# Mutating a minibinder against a sigma-70 factor

The target was an RNA polymerase sigma-70 factor from Bacteroidaceae, possibly just one domain of it: MFKTSELEELFKENYDALCMFSMHYVEGFEAAEDIVMDSFSKLYEKVSAGEKIVSPKLYLYQMTKNASIDYVRKKLNLSPIVWRVPSGCLKPRWMS

The starting design was a 64-residue minibinder: SLREFYRKVAETFVDALEEMREKDPEMYREELSDYLNMISSGSYSEEFADILLPLIEEFIEKNQ

This is the structural model for those sequences.
Amino acid sequence: MFKTSELEELFKENYDALCMFSMHYVEGFEAAEDIVMDSFSKLYEKVSAGEKIVSPKLYLYQMTKNASIDYVRKKLNLSPIVWRVPSGCLKPRWMS
Amino acid sequence: SLREFYRKVAETFVDALEEMREKDPEMYREELSDYLNMISSGSYSEEFADILLPLIEEFIEKNQ
């Protein structure tokens, strides 16, 4: 149902929120960005291959959560996540 | 501005919660609880929490 061009626009609209969402679990903004980009690439491939994804936004959040948890489990089995709010790729001034 | 950025993110979080509630109730319960815990424990910046909490409260009230 969704075209890849519509999926790209959805991703642009949700990129910052998805990164912040990933940072519930991961400490580094760069790690969050990598996870979010990887999740989008996987969804993009599915849509490009003709899979019907009813709710791409929800699917991205599900994928991002799962990947974020896997990342943390590999590193340190769920340490507390330091909250960060990206501003375009910039870190908050202090502490967020 | 940073406040405009926080508002866009907070609104997107609530939009995602709405979709979770309808299509993945288990994830909805987990994420809603996590958001509320992060707010109450002071884990979010005060500025973000001040924006997010009212939106979540409004969402919960609307969906009781």

The site lay mainly on two helical stretches of the target. One presented Ala17, Met20, Phe21, His24 and Tyr25, and the other Lys57, Leu58, Tyr61, Gln62 and Lys65, with Ser55 in a loop just before it. The binder met them chiefly with its first two helices.

All structures and binding effects here were model predictions, and experiments might show something different. Each step mutated the binder and was compared with the incumbent, the best design up to that point.

## 1. p.Lys23Asn

The mutation p.Lys23Asn, in helix 1, was predicted to be neutral. Lys23 had packed against target Leu58, which the shorter asparagine only grazed. Binder Glu19 also lost its packing on Leu58, while binder Tyr44 gained some on target His24. The lysine apparently contributed little, and the starting design remained the incumbent.

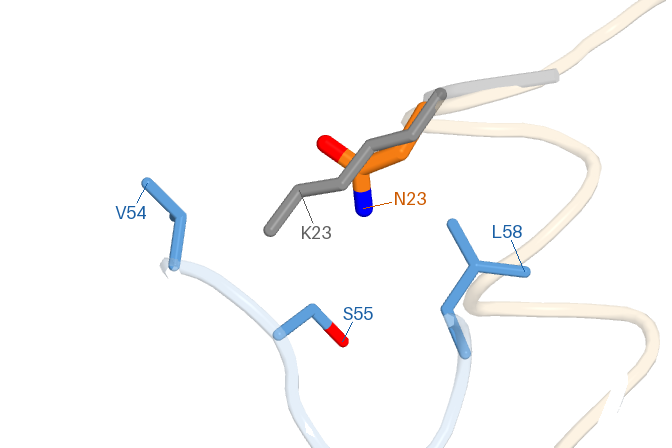
Close-up of p.Lys23Asn with target Val54, Ser55 and Leu58, showing the old side chain in gray, the new one in orange and target residues in blue. The close-ups each come from a single predicted structure, whose polar contacts are dashed; some don't hold up in repeat predictions, and the text doesn't count them.

## 2. p.Asp15Arg and p.Met27Tyr

With p.Asp15Arg and p.Met27Tyr, predicted affinity fell sharply, and no reliable pose emerged. Asp15, in helix 1, had just reached target Lys57, so arginine may have brought like charges together. Met27, in helix 2, had nestled against target Phe21, Tyr61, Gln62 and Lys65, where a tyrosine hydroxyl might have been hard to accommodate. Either could have been responsible, and both were dropped.

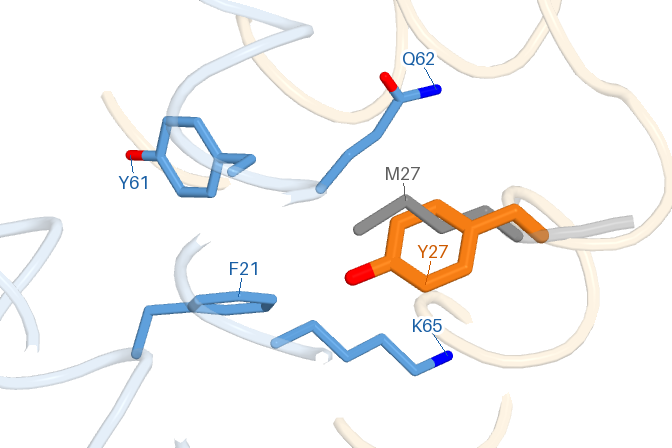
p.Met27Tyr laid onto the earlier design's pose, with target Phe21, Tyr61, Gln62 and Lys65.

## 3. p.Met27Asp and p.Asp34Asn

The pair p.Met27Asp and p.Asp34Asn was predicted to be strongly deleterious, leaving the binder without a convincing placement. Aspartate put a short, charged group where methionine had covered the target's Phe21 and Tyr61 rings. That seemed the likelier cause, since Asp34, further along helix 2, had only brushed target Tyr25, but the two were not separated.

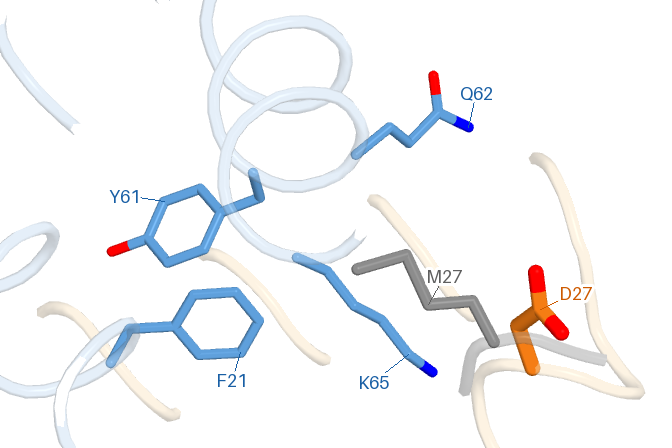
p.Met27Asp superimposed on the earlier design's pose, with target Phe21, Tyr61, Gln62 and Lys65.

## 4. p.Ser40Ala

The predicted effect of p.Ser40Ala was negative, and the serine stayed. The variant had no dependable pose, although Ser40, in helix 2, had made no persistent contact with the target. The contacts did not explain this result.

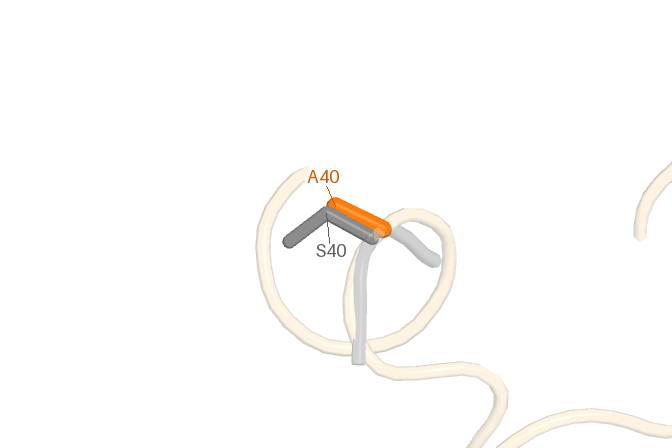
Close-up of p.Ser40Ala, with no target residue near enough to be drawn.

## 5. p.Phe5Leu

Predicted affinity fell with p.Phe5Leu. Phe5, early in helix 1, had rested against target Asp16, and the leucine variant could not be placed with confidence. Leucine kept the hydrophobic character, which suggested that the ring's size or flat shape mattered. Phenylalanine was retained.

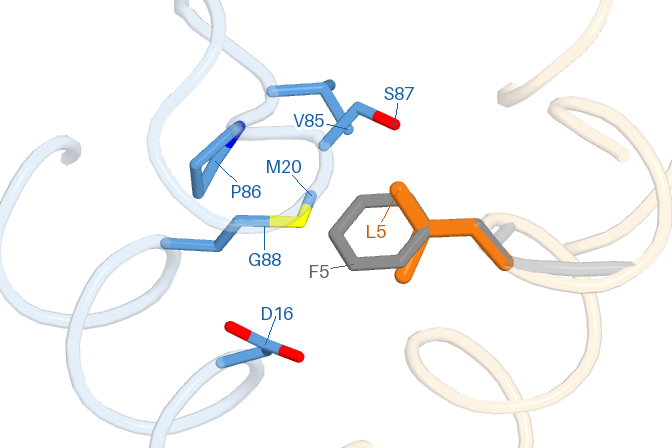
p.Phe5Leu laid onto the earlier design's pose, with target Asp16, Met20, Val85, Pro86, Ser87 and Gly88.

## 6. p.Met20Asp

For p.Met20Asp, the predicted effect was strongly negative. The binder's Met20, in helix 1, had packed on target Tyr61, and with aspartate the pose became uncertain. A flexible, nonpolar side chain suits an aromatic ring, whereas a carboxylate there would probably have given up water for little return. The incumbent stood.

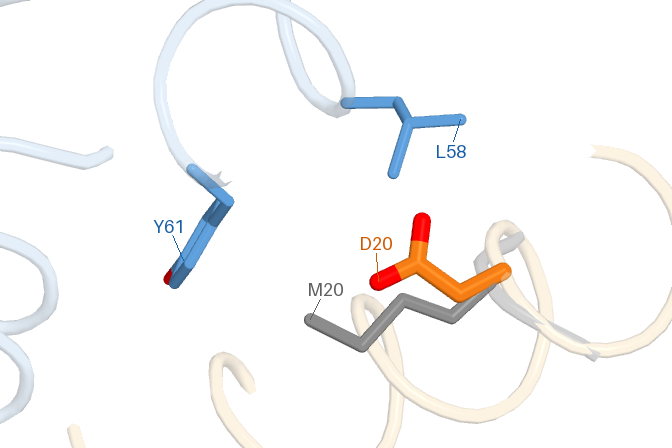
p.Met20Asp superimposed on the earlier design's pose, with target Leu58 and Tyr61.

## 7. p.Phe13Leu and p.Glu19Gln

Combining p.Phe13Leu and p.Glu19Gln in helix 1 was predicted to be highly deleterious, and gave no trustworthy pose. Phe13 had covered a hydrophobic patch of target Ala17, Met20 and Phe21, which leucine might have filled less well. Glu19 had hydrogen-bonded to target Ser55 and leaned on Leu58, and glutamine removed its charge. Their shares of the loss were unknown, and neither was kept.

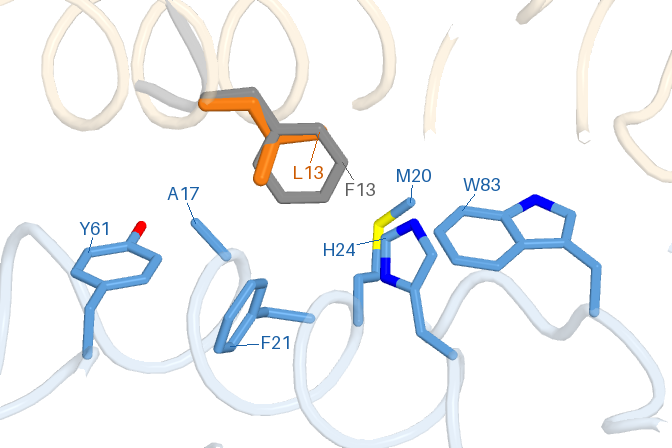
p.Phe13Leu laid onto the earlier design's pose, with target Ala17, Met20, Phe21, His24, Tyr61 and Trp83.

## 8. p.Glu31Pro and p.Ser45His

Predicted affinity dropped steeply with p.Glu31Pro and p.Ser45His, and no clear binding mode remained. Glu31 had formed a salt bridge with target Lys65, hydrogen-bonded to Tyr25 and packed on Phe21. Proline removed the carboxylate and may have distorted helix 2. Ser45, in a loop, had no lasting target contact, though its mutation could not be excluded as a cause. Both were discarded.

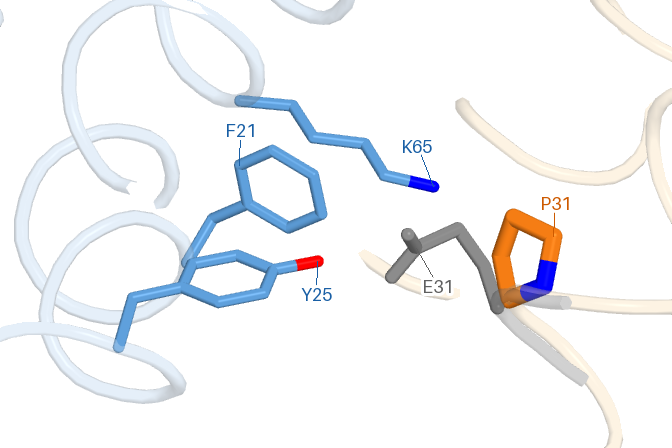
p.Glu31Pro superimposed on the earlier design's pose, with target Phe21, Tyr25 and Lys65.

## 9. p.Ala16Gln

The predicted effect of p.Ala16Gln was neutral. Ala16, in helix 1, had sat against target Tyr61, but the binder now adopted a different pose. Glutamine packed on target Phe21, His24 and Tyr25, with hydrogen bonds to Tyr25 and the Phe21 backbone. Perhaps the original arrangement had no room for it. The new contacts brought no net advantage, so alanine stayed.

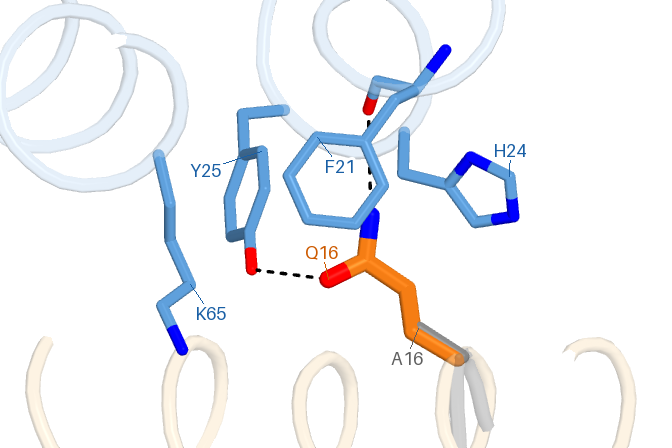
p.Ala16Gln, with the old binder laid onto the new pose, beside target Phe21, His24, Tyr25 and Lys65.

## 10. p.Asp15Glu and p.Lys23Tyr

With p.Asp15Glu and p.Lys23Tyr, predicted affinity rose sharply, and this design became the incumbent. Glutamate, one methylene longer than aspartate, turned a glancing contact with target Lys57 into a salt bridge. Tyrosine spread over target Val54, Ser55 and Leu58, where lysine had packed only on Leu58.

Elsewhere, binder Val9 gained packing on target Asp16, and binder Glu19 and Tyr44 changed contacts as in step 1. Both the charge pair and the broader ring plausibly helped, but neither was tested alone.

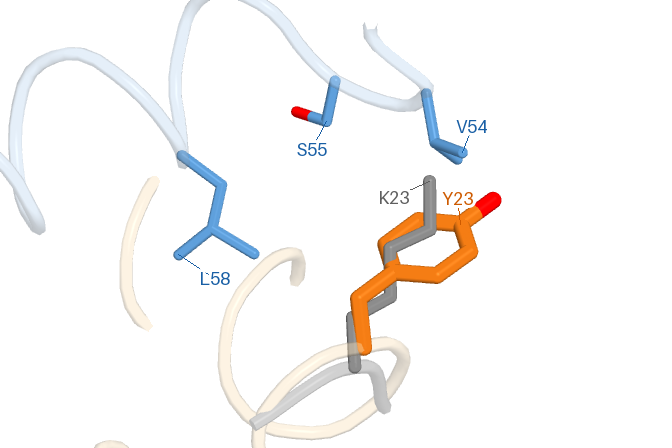
Close-up of p.Lys23Tyr with target Val54, Ser55 and Leu58.

## 11. p.Phe5Leu and p.Tyr44Trp

The pairing of p.Phe5Leu with p.Tyr44Trp had a large negative predicted effect and yielded no reliable pose. Phe5 had been packing on target Asp16 and Met20. Tyr44, in a loop, had both packed on and hydrogen-bonded to target His24, and tryptophan was bulkier and lacked the hydroxyl. Because p.Phe5Leu had already been unfavorable alone, tryptophan's role was unclear. Neither was carried forward.

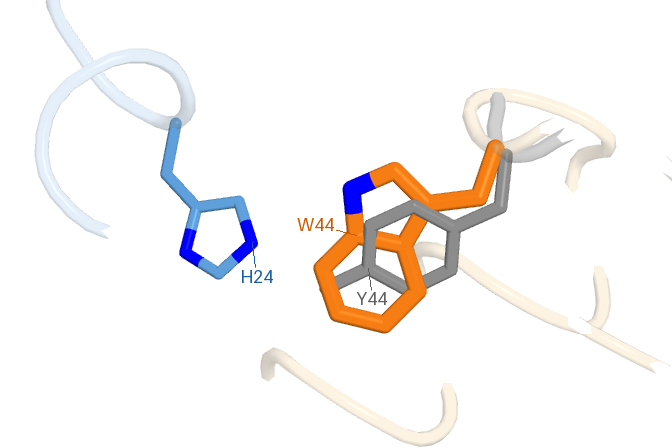
p.Tyr44Trp laid onto the earlier design's pose, with target His24.

## 12. p.Lys8Leu

On its own, p.Lys8Leu was predicted to be strongly deleterious, so lysine stayed. Lys8, in helix 1, had only skimmed target Glu13, and leucine made no consistent target contact. A longer-range attraction between opposite charges may have been lost, but so faint a contact hardly explained the size of the effect.

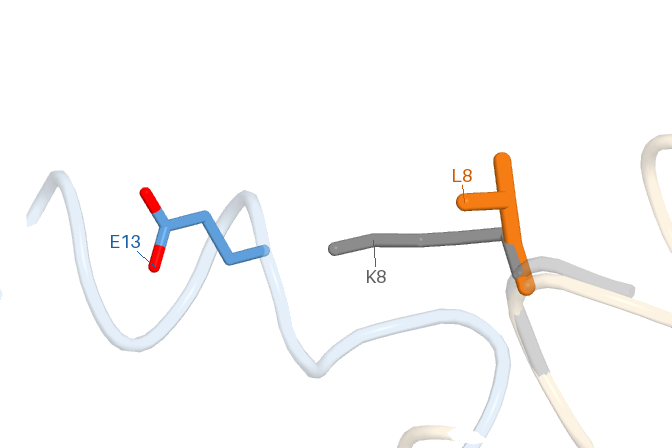
Close-up of p.Lys8Leu with target Glu13.

## 13. p.Phe13Met and p.Met27Asp

Predicted affinity fell a long way with p.Phe13Met and p.Met27Asp, and the binder could no longer be placed convincingly. The first removed the ring from target Ala17, Met20 and Phe21. The second again introduced a charge where methionine had packed on target Tyr61, Gln62 and Lys65. With two packing positions altered, the cause remained ambiguous, and the incumbent held.

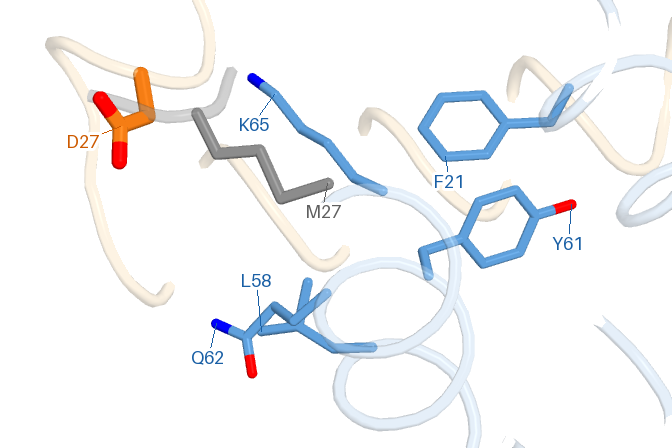
p.Met27Asp superimposed on the earlier design's pose, with target Phe21, Leu58, Tyr61, Gln62 and Lys65.

## 14. p.Met27Phe

The single mutation p.Met27Phe was predicted to be beneficial and joined the incumbent. Phenylalanine preserved the packing on target Tyr61, Gln62 and Lys65 and added Leu58, although binder Glu31 lost its hydrogen bond to target Tyr25. A broad, nonpolar ring seemed to fill this spot better. Bulk alone was therefore an unlikely explanation for step 2, where the tyrosine hydroxyl or the accompanying arginine could have been at fault.

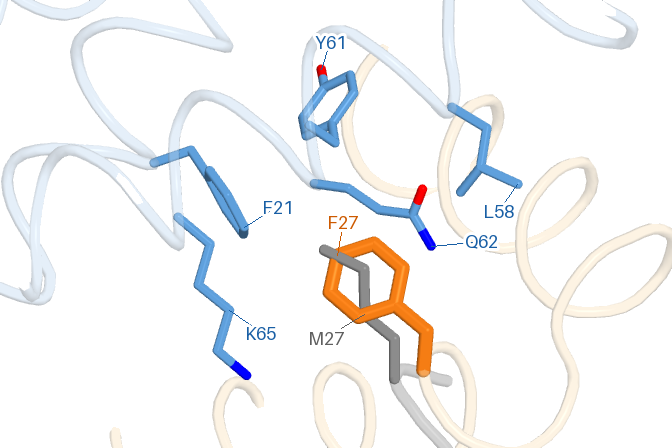
Close-up of p.Met27Phe with target Phe21, Leu58, Tyr61, Gln62 and Lys65.

## 15. p.Glu19Lys

The charge reversal p.Glu19Lys had a strongly negative predicted effect and left the pose unresolved. Glu19 had hydrogen-bonded to target Ser55 and lain against Lys57. Lysine could not accept a hydrogen bond and probably repelled Lys57. A need for negative charge here would also fit the glutamine variant of step 7. Glutamate was kept.

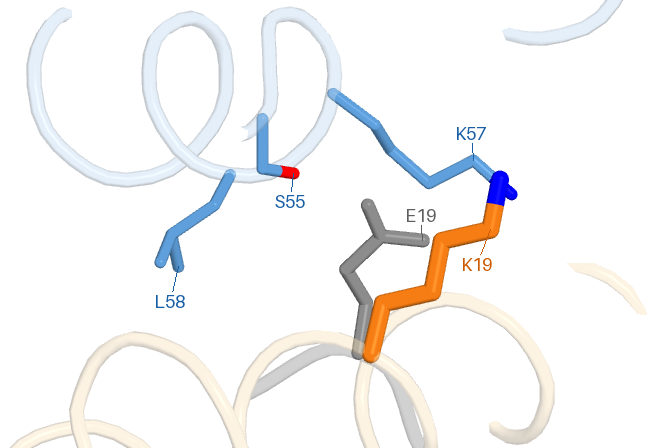
p.Glu19Lys laid onto the earlier design's pose, with target Ser55, Lys57 and Leu58.

## 16. p.Ala16Gly and p.Asp34Leu

Predicted affinity rose with p.Ala16Gly and p.Asp34Leu, and both entered the incumbent. Glycine gave up alanine's packing on target Tyr61, only grazing it and Lys57, while the backbone of binder Thr12 gained a hydrogen bond to Tyr61. Removing the methyl group may have let the ring approach helix 1.

Leu34 packed on target His24, whereas aspartate had merely brushed Tyr25 and Lys65. Binder Glu31 also gained packing on target Lys65, and binder Phe48 lost it on target Met20. The credit could not be divided between the mutations.

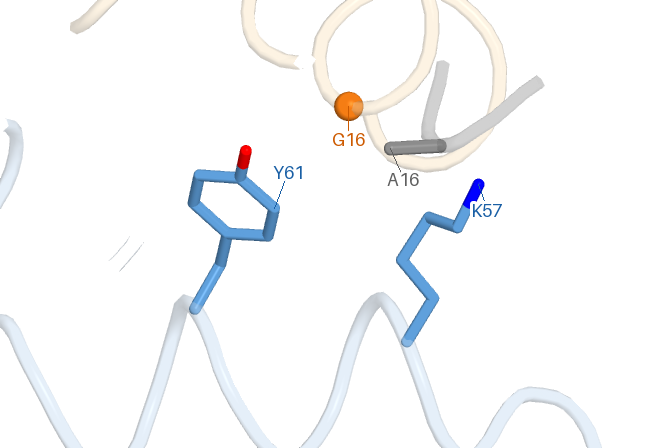
Close-up of p.Ala16Gly with target Lys57 and Tyr61.

## 17. p.Phe13Tyr and p.Phe27Ile

Together, p.Phe13Tyr and p.Phe27Ile were predicted to be severely deleterious, with no credible pose. Tyrosine added a hydroxyl where Phe13 had packed on target Ala17, Met20, Phe21 and His24. Branched isoleucine probably could not match the reach of Phe27 across target Leu58, Tyr61, Gln62 and Lys65. Either might have sufficed, and both phenylalanines stayed.

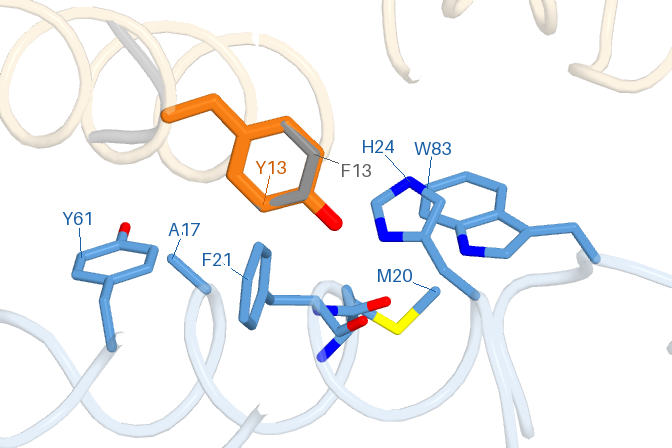
p.Phe13Tyr superimposed on the earlier design's pose, with target Ala17, Met20, Phe21, His24, Tyr61 and Trp83.

## 18. p.Glu15Phe and p.Asp24Met

With p.Glu15Phe and p.Asp24Met, predicted affinity fell markedly, and both were rejected. Phenylalanine forfeited the salt bridge and scarcely reached target Lys57. In the loop after helix 1, methionine packed on target Leu58 and Gln62 but lost aspartate's hydrogen bond to Gln62.

Binder Thr12 also lost its packing on target Asn14 and its bond to Tyr61, while binder Glu19 traded packing on Lys57 for Leu58. Nonpolar packing apparently could not replace the lost polar interactions, though neither mutation was isolated.

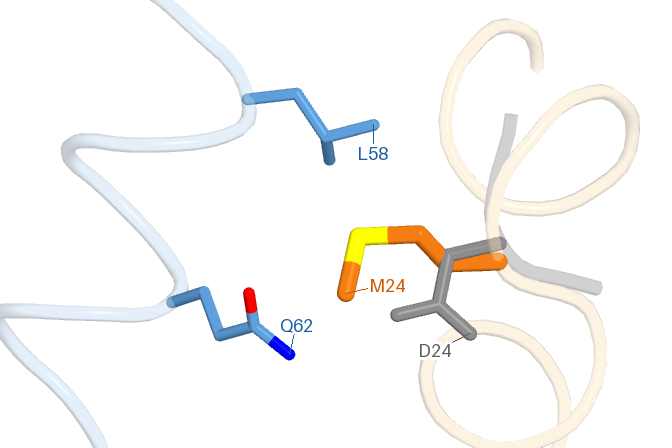
Close-up of p.Asp24Met with target Leu58 and Gln62.

## What this target wanted from a binder

The best design came from step 16 and carried p.Asp15Glu, p.Ala16Gly, p.Lys23Tyr, p.Met27Phe and p.Asp34Leu: SLREFYRKVAETFVEGLEEMREYDPEFYREELSLYLNMISSGSYSEEFADILLPLIEEFIEKNQ

Its predicted affinity was far above that of the start, and its interface was modelled with confidence.

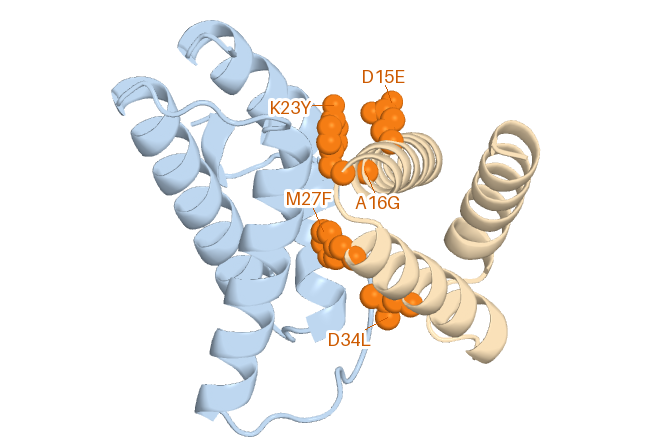
The whole final complex, with the target in pale blue, the binder in pale orange and side chains that differ from the start as orange spheres.

The predictions favored a hydrophobic center. Binder Phe5, Val9 and Phe13 covered the target helix around Ala17 and Met20, while binder Met20, Tyr23 and Phe27 covered target Leu58 and its neighbors. Binder Leu34, Tyr35, Met38 and Tyr44 gathered around target His24, and the last two joined binder Phe48 on target Trp83. Single mutations supported phenylalanine at binder positions 5 and 27 and methionine at 20, whereas the evidence for Phe13, Tyr23 and Leu34 came from pairs.

Around that center, the predictions favored acidic side chains: binder Glu15 and Glu19 near target Lys57 and Ser55, Asp24 at target Gln62, and Glu30 and Glu31 at target Lys65. A small residue at binder position 16 appeared to suit the close approach of target Tyr61.

They argued against putting charge into the packed center, placing positive charge beside target Lys57, exchanging polar partners for hydrophobic bulk and, less directly, introducing proline into helix 2. They also favored keeping binder Lys8 and Ser40, whose mutation lowered predicted affinity even though they made little or no contact with the target.